# Side-chain replacements in a nanobody against an archaeal translation elongation factor-like protein

The site on this archaeal translation elongation factor-like protein posed a problem of covering nonpolar surface amid polar groups. Its β-strands displayed isoleucine, valine, alanine and phenylalanine, interspersed with glutamines and bordered by charged loops. A binder had to bury the hydrocarbon without depriving those polar neighbours of partners or water.

Target sequence, possibly a single domain of the protein: MEKMNEEKNVGVVIQYFAKAQAAAVQITEGEVKVGDTLRFKGSTTDFEQEIDSMQVDRNPVQNAKAGEAVGIAVKERVRPNDKVFLVQ

Starting nanobody (VHH, 120 residues): QVQLQESGGGLVQAGGSLRLSCAASGSIFSILFEGWYRQAPGKEREFVAGIFTTGGEYYADSVKGRFTISRDNDTVYLQMNSLKPEDTAVYYCAAIVIGGGGSFDFDMYWGQGTQVTVSS

A model of the two together, with the target as the first chain:
């Protein structure tokens, strides 16, 4: 109760792929790793999710850095320009 | 499938302005998002600004209010005002493009970069 979650804006949703239930996310700052908790937030979106897997250039990866576009499975629909935060 | 060509870099004094251009060719109707990134010597690449094909814009906090991204047909522009020495970097244009395969397919394409140098 005394400790607040810190969040860092690490990216932005580019596109949601409904059939795959996954999002393309542009990493804009920092680094995201498998096991991190991300918050997806926009006008119709607000949820947190622990990341089980990621892919870059169709290859499974353990992390993604600024400049990379990463594919992430998501439990809820997201929308283009929804912000992505790393919850610390 | 997509080729990107940057232009407009150069040398400018602090407080000045530059306008970068990124011309896209190839399968341009498949582009979802175009953005600008920069990398200074010895530093990590960082995001600068991006624009969605639907017109939405997204800016890094460090450039908000000083830089404006825009699109005119197949060319994306980055207007950089109130330039500071810390804006010195190679600026790269990049595009995220929807792929033609499967239910989850996209690619990222990069330009070769253009040098921006801001002298004090």
């Amino acid at each position: 109760m005394e400790k607040m979650n810190e969040e860092k804006n690490v990216g932005v949703v580019i596109q949601y792929f409904a059939k795959a239930q996954a999002a393309a996310v542009q990493i804009t700052e920092g680094e995201v790793k498998v096991g991190d908790t991300l918050r997806f937030k926009g006008s119709t979106t607000d949820f947190e999710q622990e990341i089980d897997s990621m892919q870059v250039d169709r290859n499974p990866v353990q992390n993604a850095k600024a400049g990379e576009a990463v594919g992430i499975a998501v439990k809820e629909r997201v929308r283009p320009n929804d912000k992505v935060f790393l919850v610390q | 499938q997509v080729q990107l060509q940057e232009s407009g870099g150069g040398l400018v004094q602090a407080g000045g302005s530059l306008r970068l251009s990124c011309a896209a060719s190839g399968s341009i109707f498949s582009i979802l998002f175009e953005g600008w990134y920069r990398q200074a010597p010895g530093k990590e690449r960082e995001f600068v600004a991006g624009i969605f094909t639907t017109g939405g814009e997204y800016y890094a906090d460090s450039v908000k209010g000083r830089f404006t991204i825009s699109r005119d047909n197949d060319t994306v522009y980055l207007q950089m005002n109130s330039l500071k020495p810390e804006d010195t970097a190679v600026y790269y244009c990049a595009a995220i493009v929807i792929g033609g395969g499967g239910s989850f397919d996209f690619d990222m394409y990069w330009g070769q970069g253009t040098q921006v140098t801001v002298s004090s």

All structures and effects were computed rather than measured, with each effect taken from the scoring of a predicted interface. Numbering is sequential along each chain and follows no antibody scheme. Each trial was made on the best design so far, called the reference, and compared with it.

## CDR1 and CDR2 on the target strands

Trial 1 made the replacements Leu32Phe/Tyr58Arg. Leu32 of CDR1 had rested on target Ile14 and Gln15, while Tyr58 of CDR2 had hydrogen-bonded to target Asn9 and lain against Val12, Thr28 and Lys83. The pair was predicted to be very harmful, and no reliable complex was obtained. Crowding by the new ring or a positive charge near target Lys83 may have contributed, but the two could not be separated.

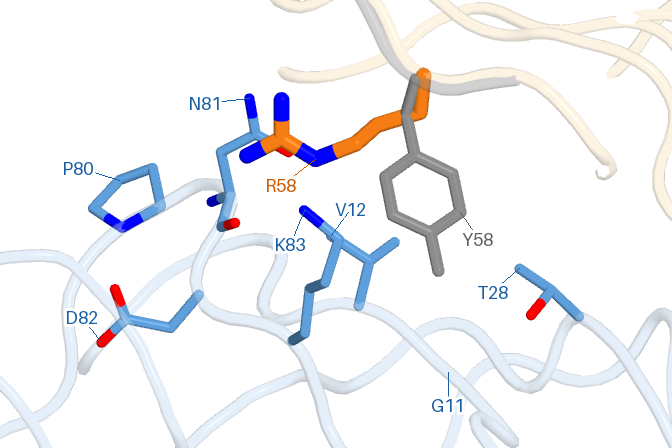
Tyr58Arg, overlaid on the earlier pose, near target Val12, Thr28 and Lys83, with the old side chain gray, the new one orange and target residues blue. Each close-up shows one of several predicted models, with close polar atoms joined by dashes; only those that persist from model to model count as bonds in the text.

Trial 2 introduced Phe33His at a CDR1 residue that had touched target Ile14. The variant scored far below the reference and could not be placed with confidence. A smaller, more polar ring was presumably a poor cover for isoleucine.

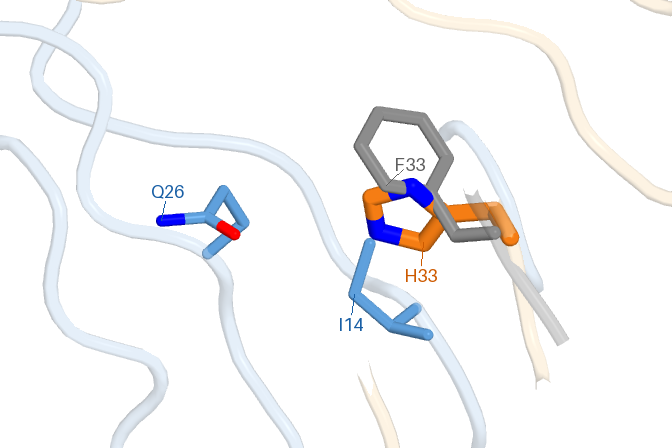
Phe33His, overlaid on the earlier pose, with target Ile14 and Gln26.

## CDR3 and the adjoining CDR1

In trial 3, Ile96Phe altered a CDR3 residue in contact with target Ile14, Gln26 and Ala69. It was predicted to be harmful. The ring kept Ile14 and Ala69 and exchanged Gln26 for Ala24, while binder Leu32 lost touch with Ile14. The added bulk may have disturbed the packing that the two loops shared there.

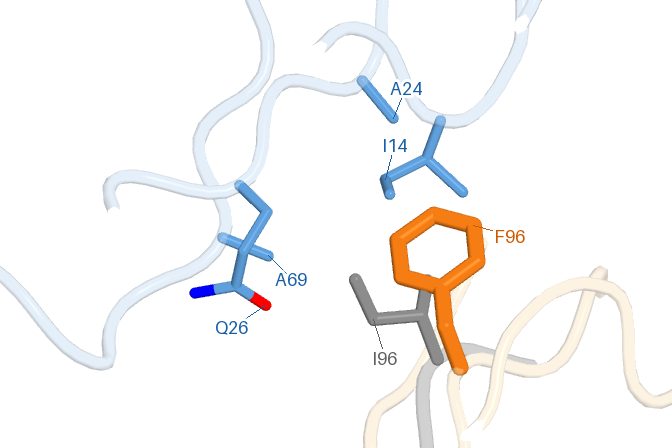
Ile96Phe with target Ile14, Ala24, Gln26 and Ala69.

Trial 4 tested Ser103Tyr, where the CDR3 serine had touched target Lys19. The replacement was predicted to be harmless but brought no gain, and it was not retained. Tyrosine lay against target Ala20 instead, suggesting an edge position with room for a ring but little for it to bury.

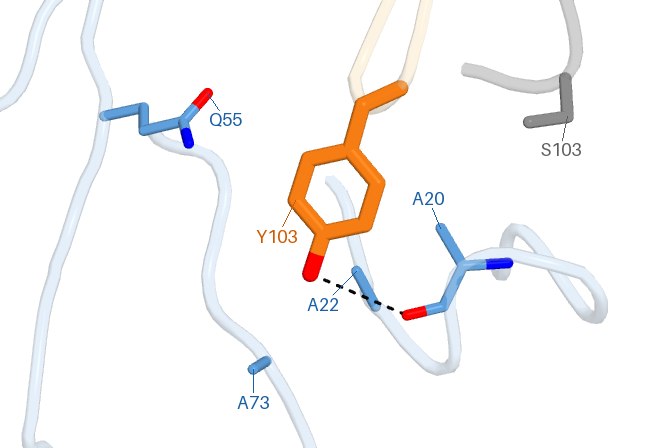
Ser103Tyr, with the old binder overlaid on the new pose, near target Ala20, Ala22 and Gln55.

Trial 5 applied Phe33Pro to the ring that met target Ile14. It was predicted to be severely damaging, and the binder's position became uncertain. Proline probably lacked the reach of phenylalanine, and it may also have constrained the CDR1 backbone.

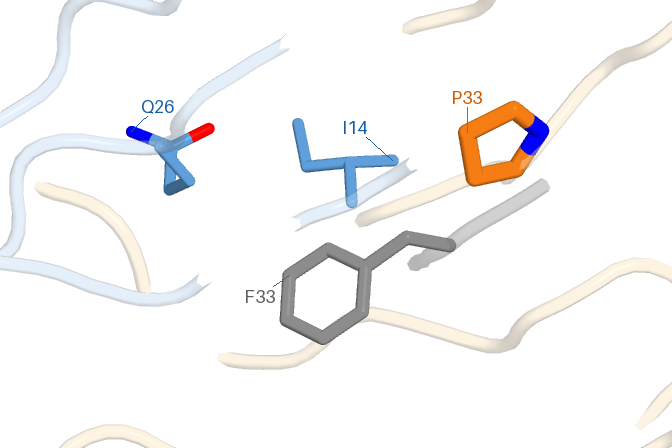
Phe33Pro with target Ile14 and Gln26.

Trial 6 combined Ile96Leu/Phe104Leu. Ile96 had contacted target Ile14, Gln26 and Ala69, and Phe104 had spread across target Phe17, Ala20, Ala22, Ala23, Gln55 and Gly71. By the score the variant was far inferior, with no dependable binding mode. Both side chains remained nonpolar, so altered shape was a plausible cause, though at which position was unclear.

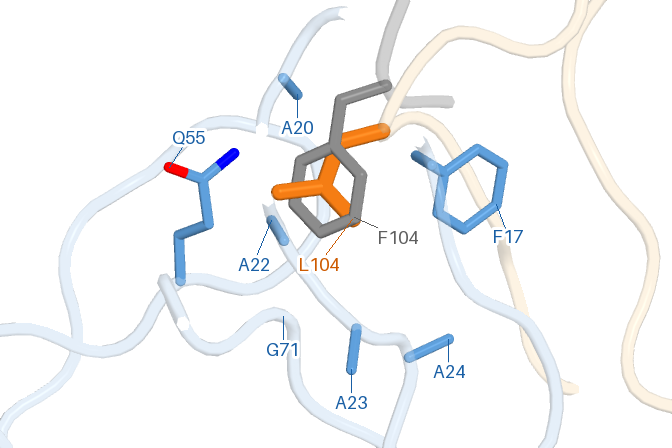
Phe104Leu with target Phe17, Ala20, Ala22, Gln55 and Gly71.

Trial 7 made Phe106Trp in CDR3, where phenylalanine had covered target Phe17, Ala24, Ala69, Val70 and Gly71. This was predicted to be advantageous, and the variant became the reference. Tryptophan kept all of these contacts except Gly71 and formed a backbone hydrogen bond with target Arg58. Framework Asp61 also gained a backbone hydrogen bond with target Glu29. The small target side chains probably left a shallow nonpolar floor that the broader indole covered well.

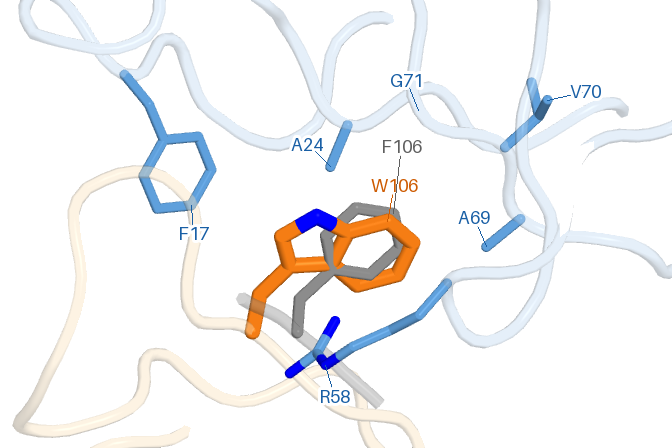
Phe106Trp with target Phe17, Ala24, Arg58, Ala69 and Val70.

## The nonpolar surface beneath the three loops

Trial 8 introduced Phe33Val/Phe52Met/Trp106Arg. In the new reference, Phe33 had touched target Ile14 and Gln26, Phe52 of CDR2 had met target Val12, Ile14 and Asn81, and Trp106 had occupied the patch beside target Phe17. The combination was expected to hurt greatly and yielded no trustworthy complex. A positive charge on nonpolar surface near target Arg58 was one likely liability, and the loss of the ring at position 33 was another.

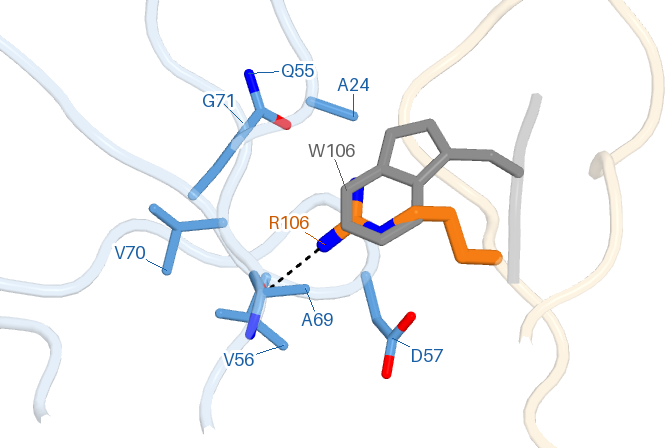
Trp106Arg with target Ala24, Asp57, Ala69 and Val70.

Trial 9 comprised Leu32Asp/Phe52Asn/Asp105Leu. Leu32 and Phe52 had both leaned on target Ile14, and Asp105 of CDR3 had formed a salt bridge with target Arg58. The variant scored far below the reference, and its placement was unresolved. The set put polar groups where hydrocarbon had packed and removed a charge partner, and either could have been costly.

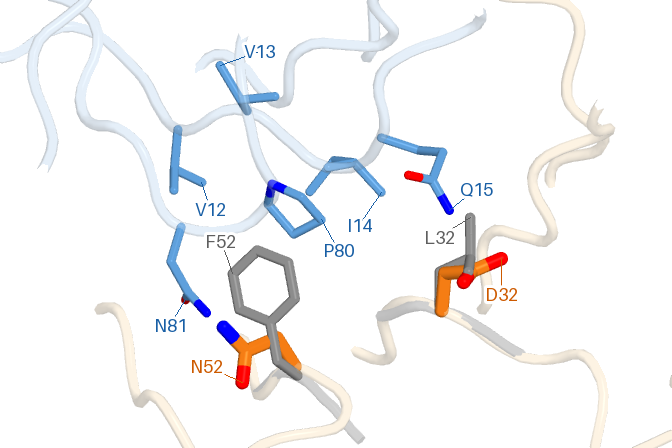
Phe52Asn and Leu32Asp, overlaid on the earlier pose, with target Val12, Ile14, Gln15 and Asn81.

Trial 10 tested Tyr58Pro/Ser103Phe/Phe104Asp. Tyr58 had touched target Val12, Ser103 had touched target Lys19, and Phe104 had covered the area around target Phe17 and Ala20. These replacements were predicted to be strongly damaging together. Pro58 still met Val12 and Phe103 reached Lys19 and Ala20, but Asp104 retained only Ala20. Binder Phe52 gained target Val13. Target Arg58, however, lost its hydrogen bond with Trp106 and its salt bridge with binder Asp107, which now lay near the like charge of target Asp57. A carboxylate on a largely nonpolar patch may have unsettled CDR3, although the proline could also have been responsible.

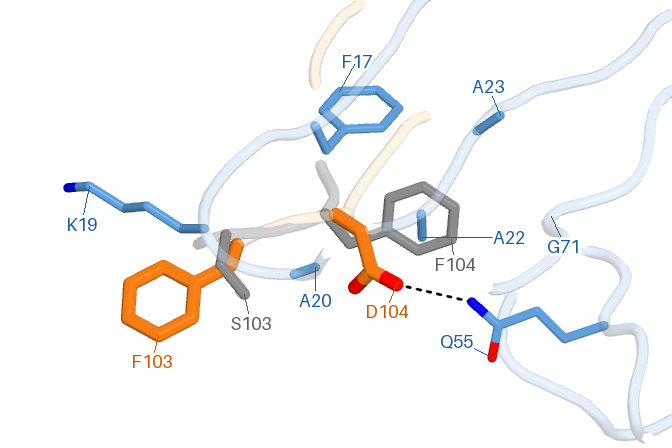
Phe104Asp and Ser103Phe with target Phe17, Lys19, Ala20 and Gln55.

In trial 11, Phe33Gly removed the side chain that had lain on target Ile14 and Gln26. It was predicted to be very harmful, and no credible arrangement of the complex emerged. Glycine presumably left that surface uncovered and loosened the loop.

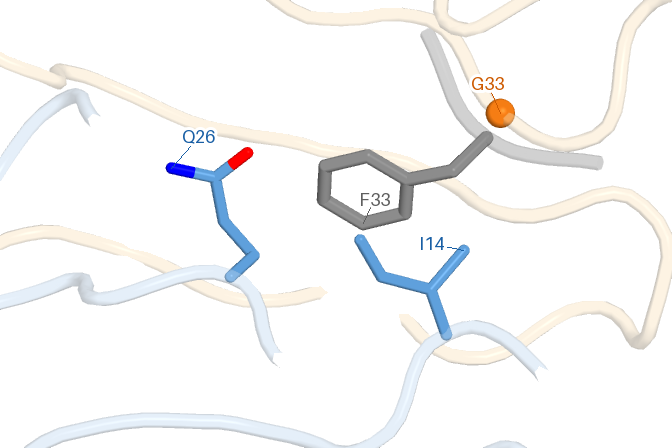
Phe33Gly with target Ile14 and Gln26.

Trial 12 placed Phe33Ile at the same contact with target Ile14 and Gln26. This variant was much inferior by the score and could not be positioned reliably. Nonpolar character alone was apparently insufficient, which, with the other single replacements here, pointed to a need for the size and flat face of the phenyl ring.

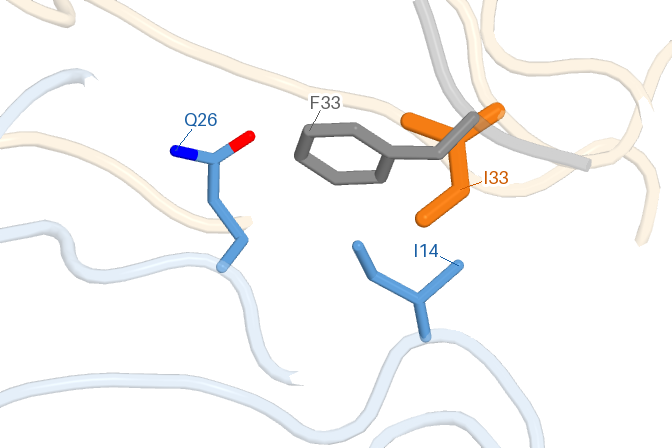
Phe33Ile with target Ile14 and Gln26.

Trial 13 made Trp106Ser, exchanging the indole that had covered target Phe17, Ala24, Ala69 and Val70. The replacement was expected to hurt severely, and the predicted complex was unreliable. A short polar side chain probably left bare a patch that both phenylalanine and tryptophan had been able to cover.

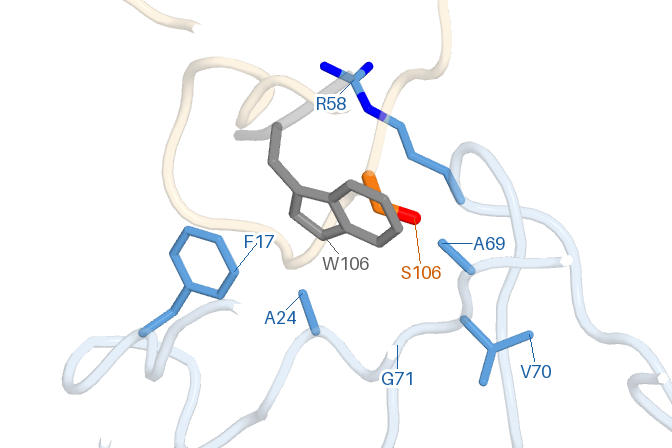
Trp106Ser with target Phe17, Ala24, Ala69 and Val70.

## Target Ile14 and the rim of the site

Trial 14 paired Leu32Val/Phe52Ile. Leu32 had contacted target Ile14 and Gln15, and Phe52 had contacted target Val12, Ile14 and Asn81. The pair was predicted to be helpful and was carried into the reference. Val32 kept only Ile14, while Ile52 met Ile14, Pro80 and Asn81. Binder Gly56 gained a backbone hydrogen bond with target Asn81 and binder Ile98 reached target Gln15, although Ser103 left target Lys19. Smaller aliphatic groups may have let the loops settle more closely, but neither replacement was tested alone.

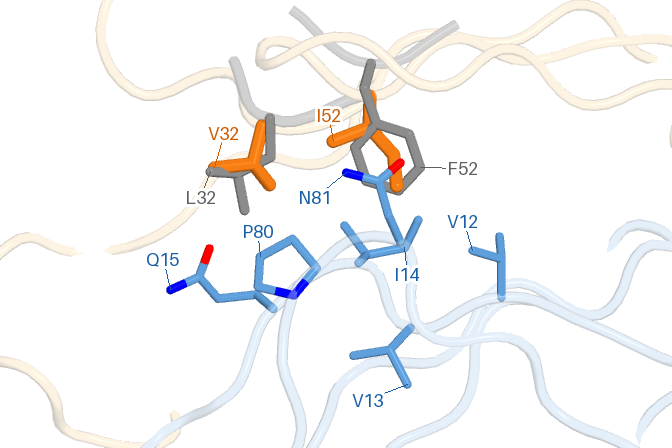
Phe52Ile and Leu32Val with target Ile14, Gln15, Pro80 and Asn81.

Trial 15 combined Phe33Met/Ser103Val. Phe33 had rested on target Ile14 and Gln26, whereas Ser103 only grazed target Phe17. The variant scored far below the reference. Each new side chain reproduced the contacts of the old, and binder Ile52 lost target Pro80, a small change that did not explain so large a decline. The earlier sensitivity of position 33 made methionine the likelier cause.

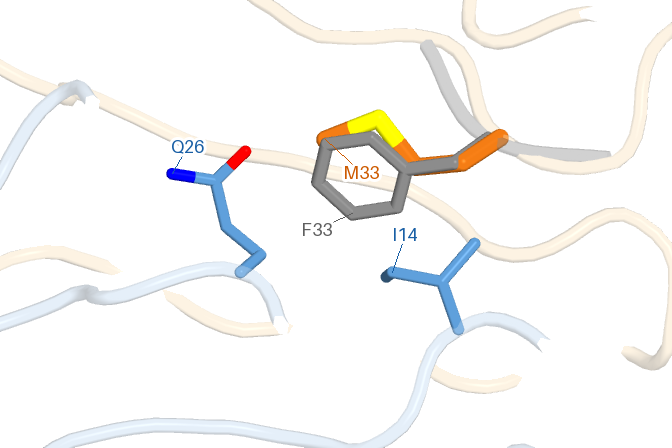
Phe33Met with target Ile14 and Gln26.

Trial 16 introduced Ile52Leu/Tyr58His/Phe104Ala. Ile52 had touched target Ile14, Pro80 and Asn81. Tyr58 had lain on target Val12 and hydrogen-bonded to Asn81, and Phe104 had covered target Phe17, Ala20, Ala22 and Gly71. The variant was superior by the score and became the reference. Leu52 and His58 preserved their predecessors' contacts, Ala104 kept only Phe17, and binder Gly56 lost its hydrogen bond. The contacts did not account for the gain, and no single replacement could be credited. The ring at position 104 was evidently dispensable in this setting, so the declines in trials 6 and 10 may have owed more to the particular residues introduced than to its loss.

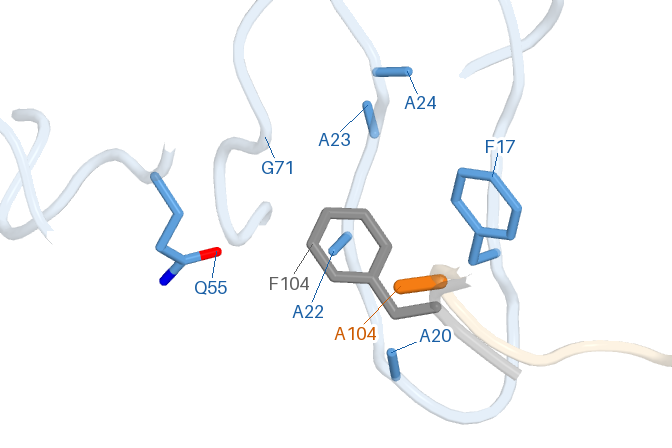
Phe104Ala with target Phe17, Ala20, Ala22 and Gly71.

Trial 17 comprised Phe33Asn/His58Leu/Ile96Val. Phe33 had touched target Ile14 and Gln26, His58 had met target Val12 and hydrogen-bonded to Asn81, and Ile96 had touched target Ile14. The set was predicted to be highly damaging and gave no well-supported complex. Losing Phe33 might have sufficed, but the leucine side chain also could not hydrogen-bond, and valine had less reach than isoleucine.

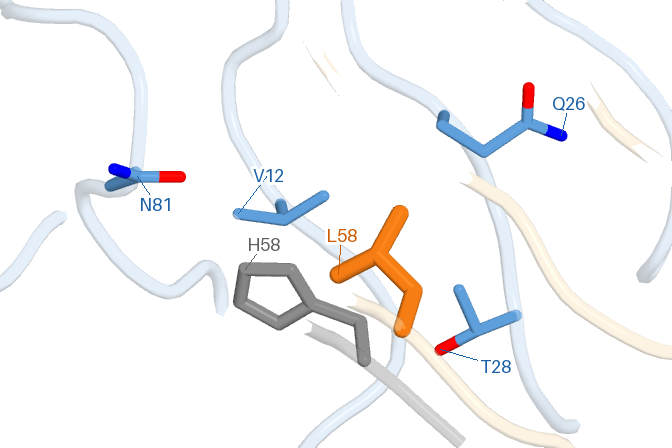
His58Leu with target Val12, Thr28 and Asn81.

## The complete interface

The best design was that of trial 16, which carried Leu32Val/Phe52Leu/Tyr58His/Phe104Ala/Phe106Trp relative to the start. It scored far above the starting nanobody, and its interface was predicted with confidence.

Final sequence: QVQLQESGGGLVQAGGSLRLSCAASGSIFSIVFEGWYRQAPGKEREFVAGILTTGGEHYADSVKGRFTISRDNDTVYLQMNSLKPEDTAVYYCAAIVIGGGGSADWDMYWGQGTQVTVSS

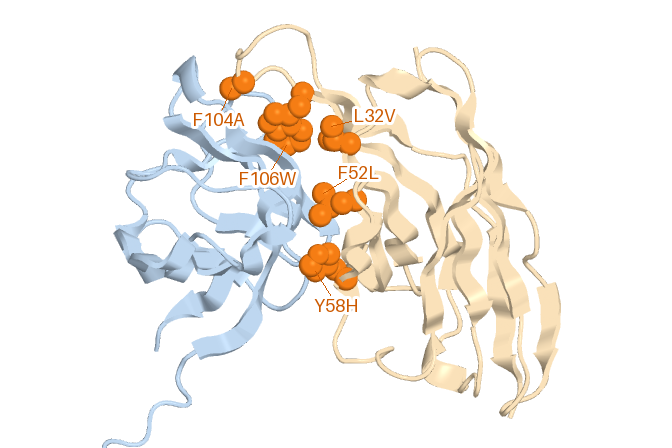
The final complex, with the target pale blue, the binder pale orange and side chains that differ from the start as orange spheres.

The predictions favored close coverage of two nonpolar areas of the target. Around target Ile14, they favored phenylalanine at binder position 33, where every alternative scored far lower, supported by aliphatic Val32, Leu52 and Ile96. Over target Phe17, Ala24, Ala69 and Val70, they favored a large aromatic at binder position 106, with tryptophan above phenylalanine. Binder Ile98 also met Phe17, alanine could serve at position 104, and position 103 appeared to contribute little.

At the polar margin, the favored design had at position 58 a ring able to touch target Val12 and hydrogen-bond to Asn81, and it kept Asp105 paired with target Arg58. Framework Tyr37 hydrogen-bonded to target Gln26, Phe47 lay on target Gln26 and Thr28, and Glu44 paired with target Lys65, though these framework residues were never varied. Binder Asp61 and Asp107 remained near like charges on target Glu29 and Asp57, so those approaches were at least tolerated.

The predictions argued against replacing Phe33, enlarging Ile96 to phenylalanine, or putting a small polar residue at position 106. Less certainly, since the evidence came from combined replacements, they also disfavored charged or polar side chains at binder positions 32, 52 and 104 and a positive charge at position 106.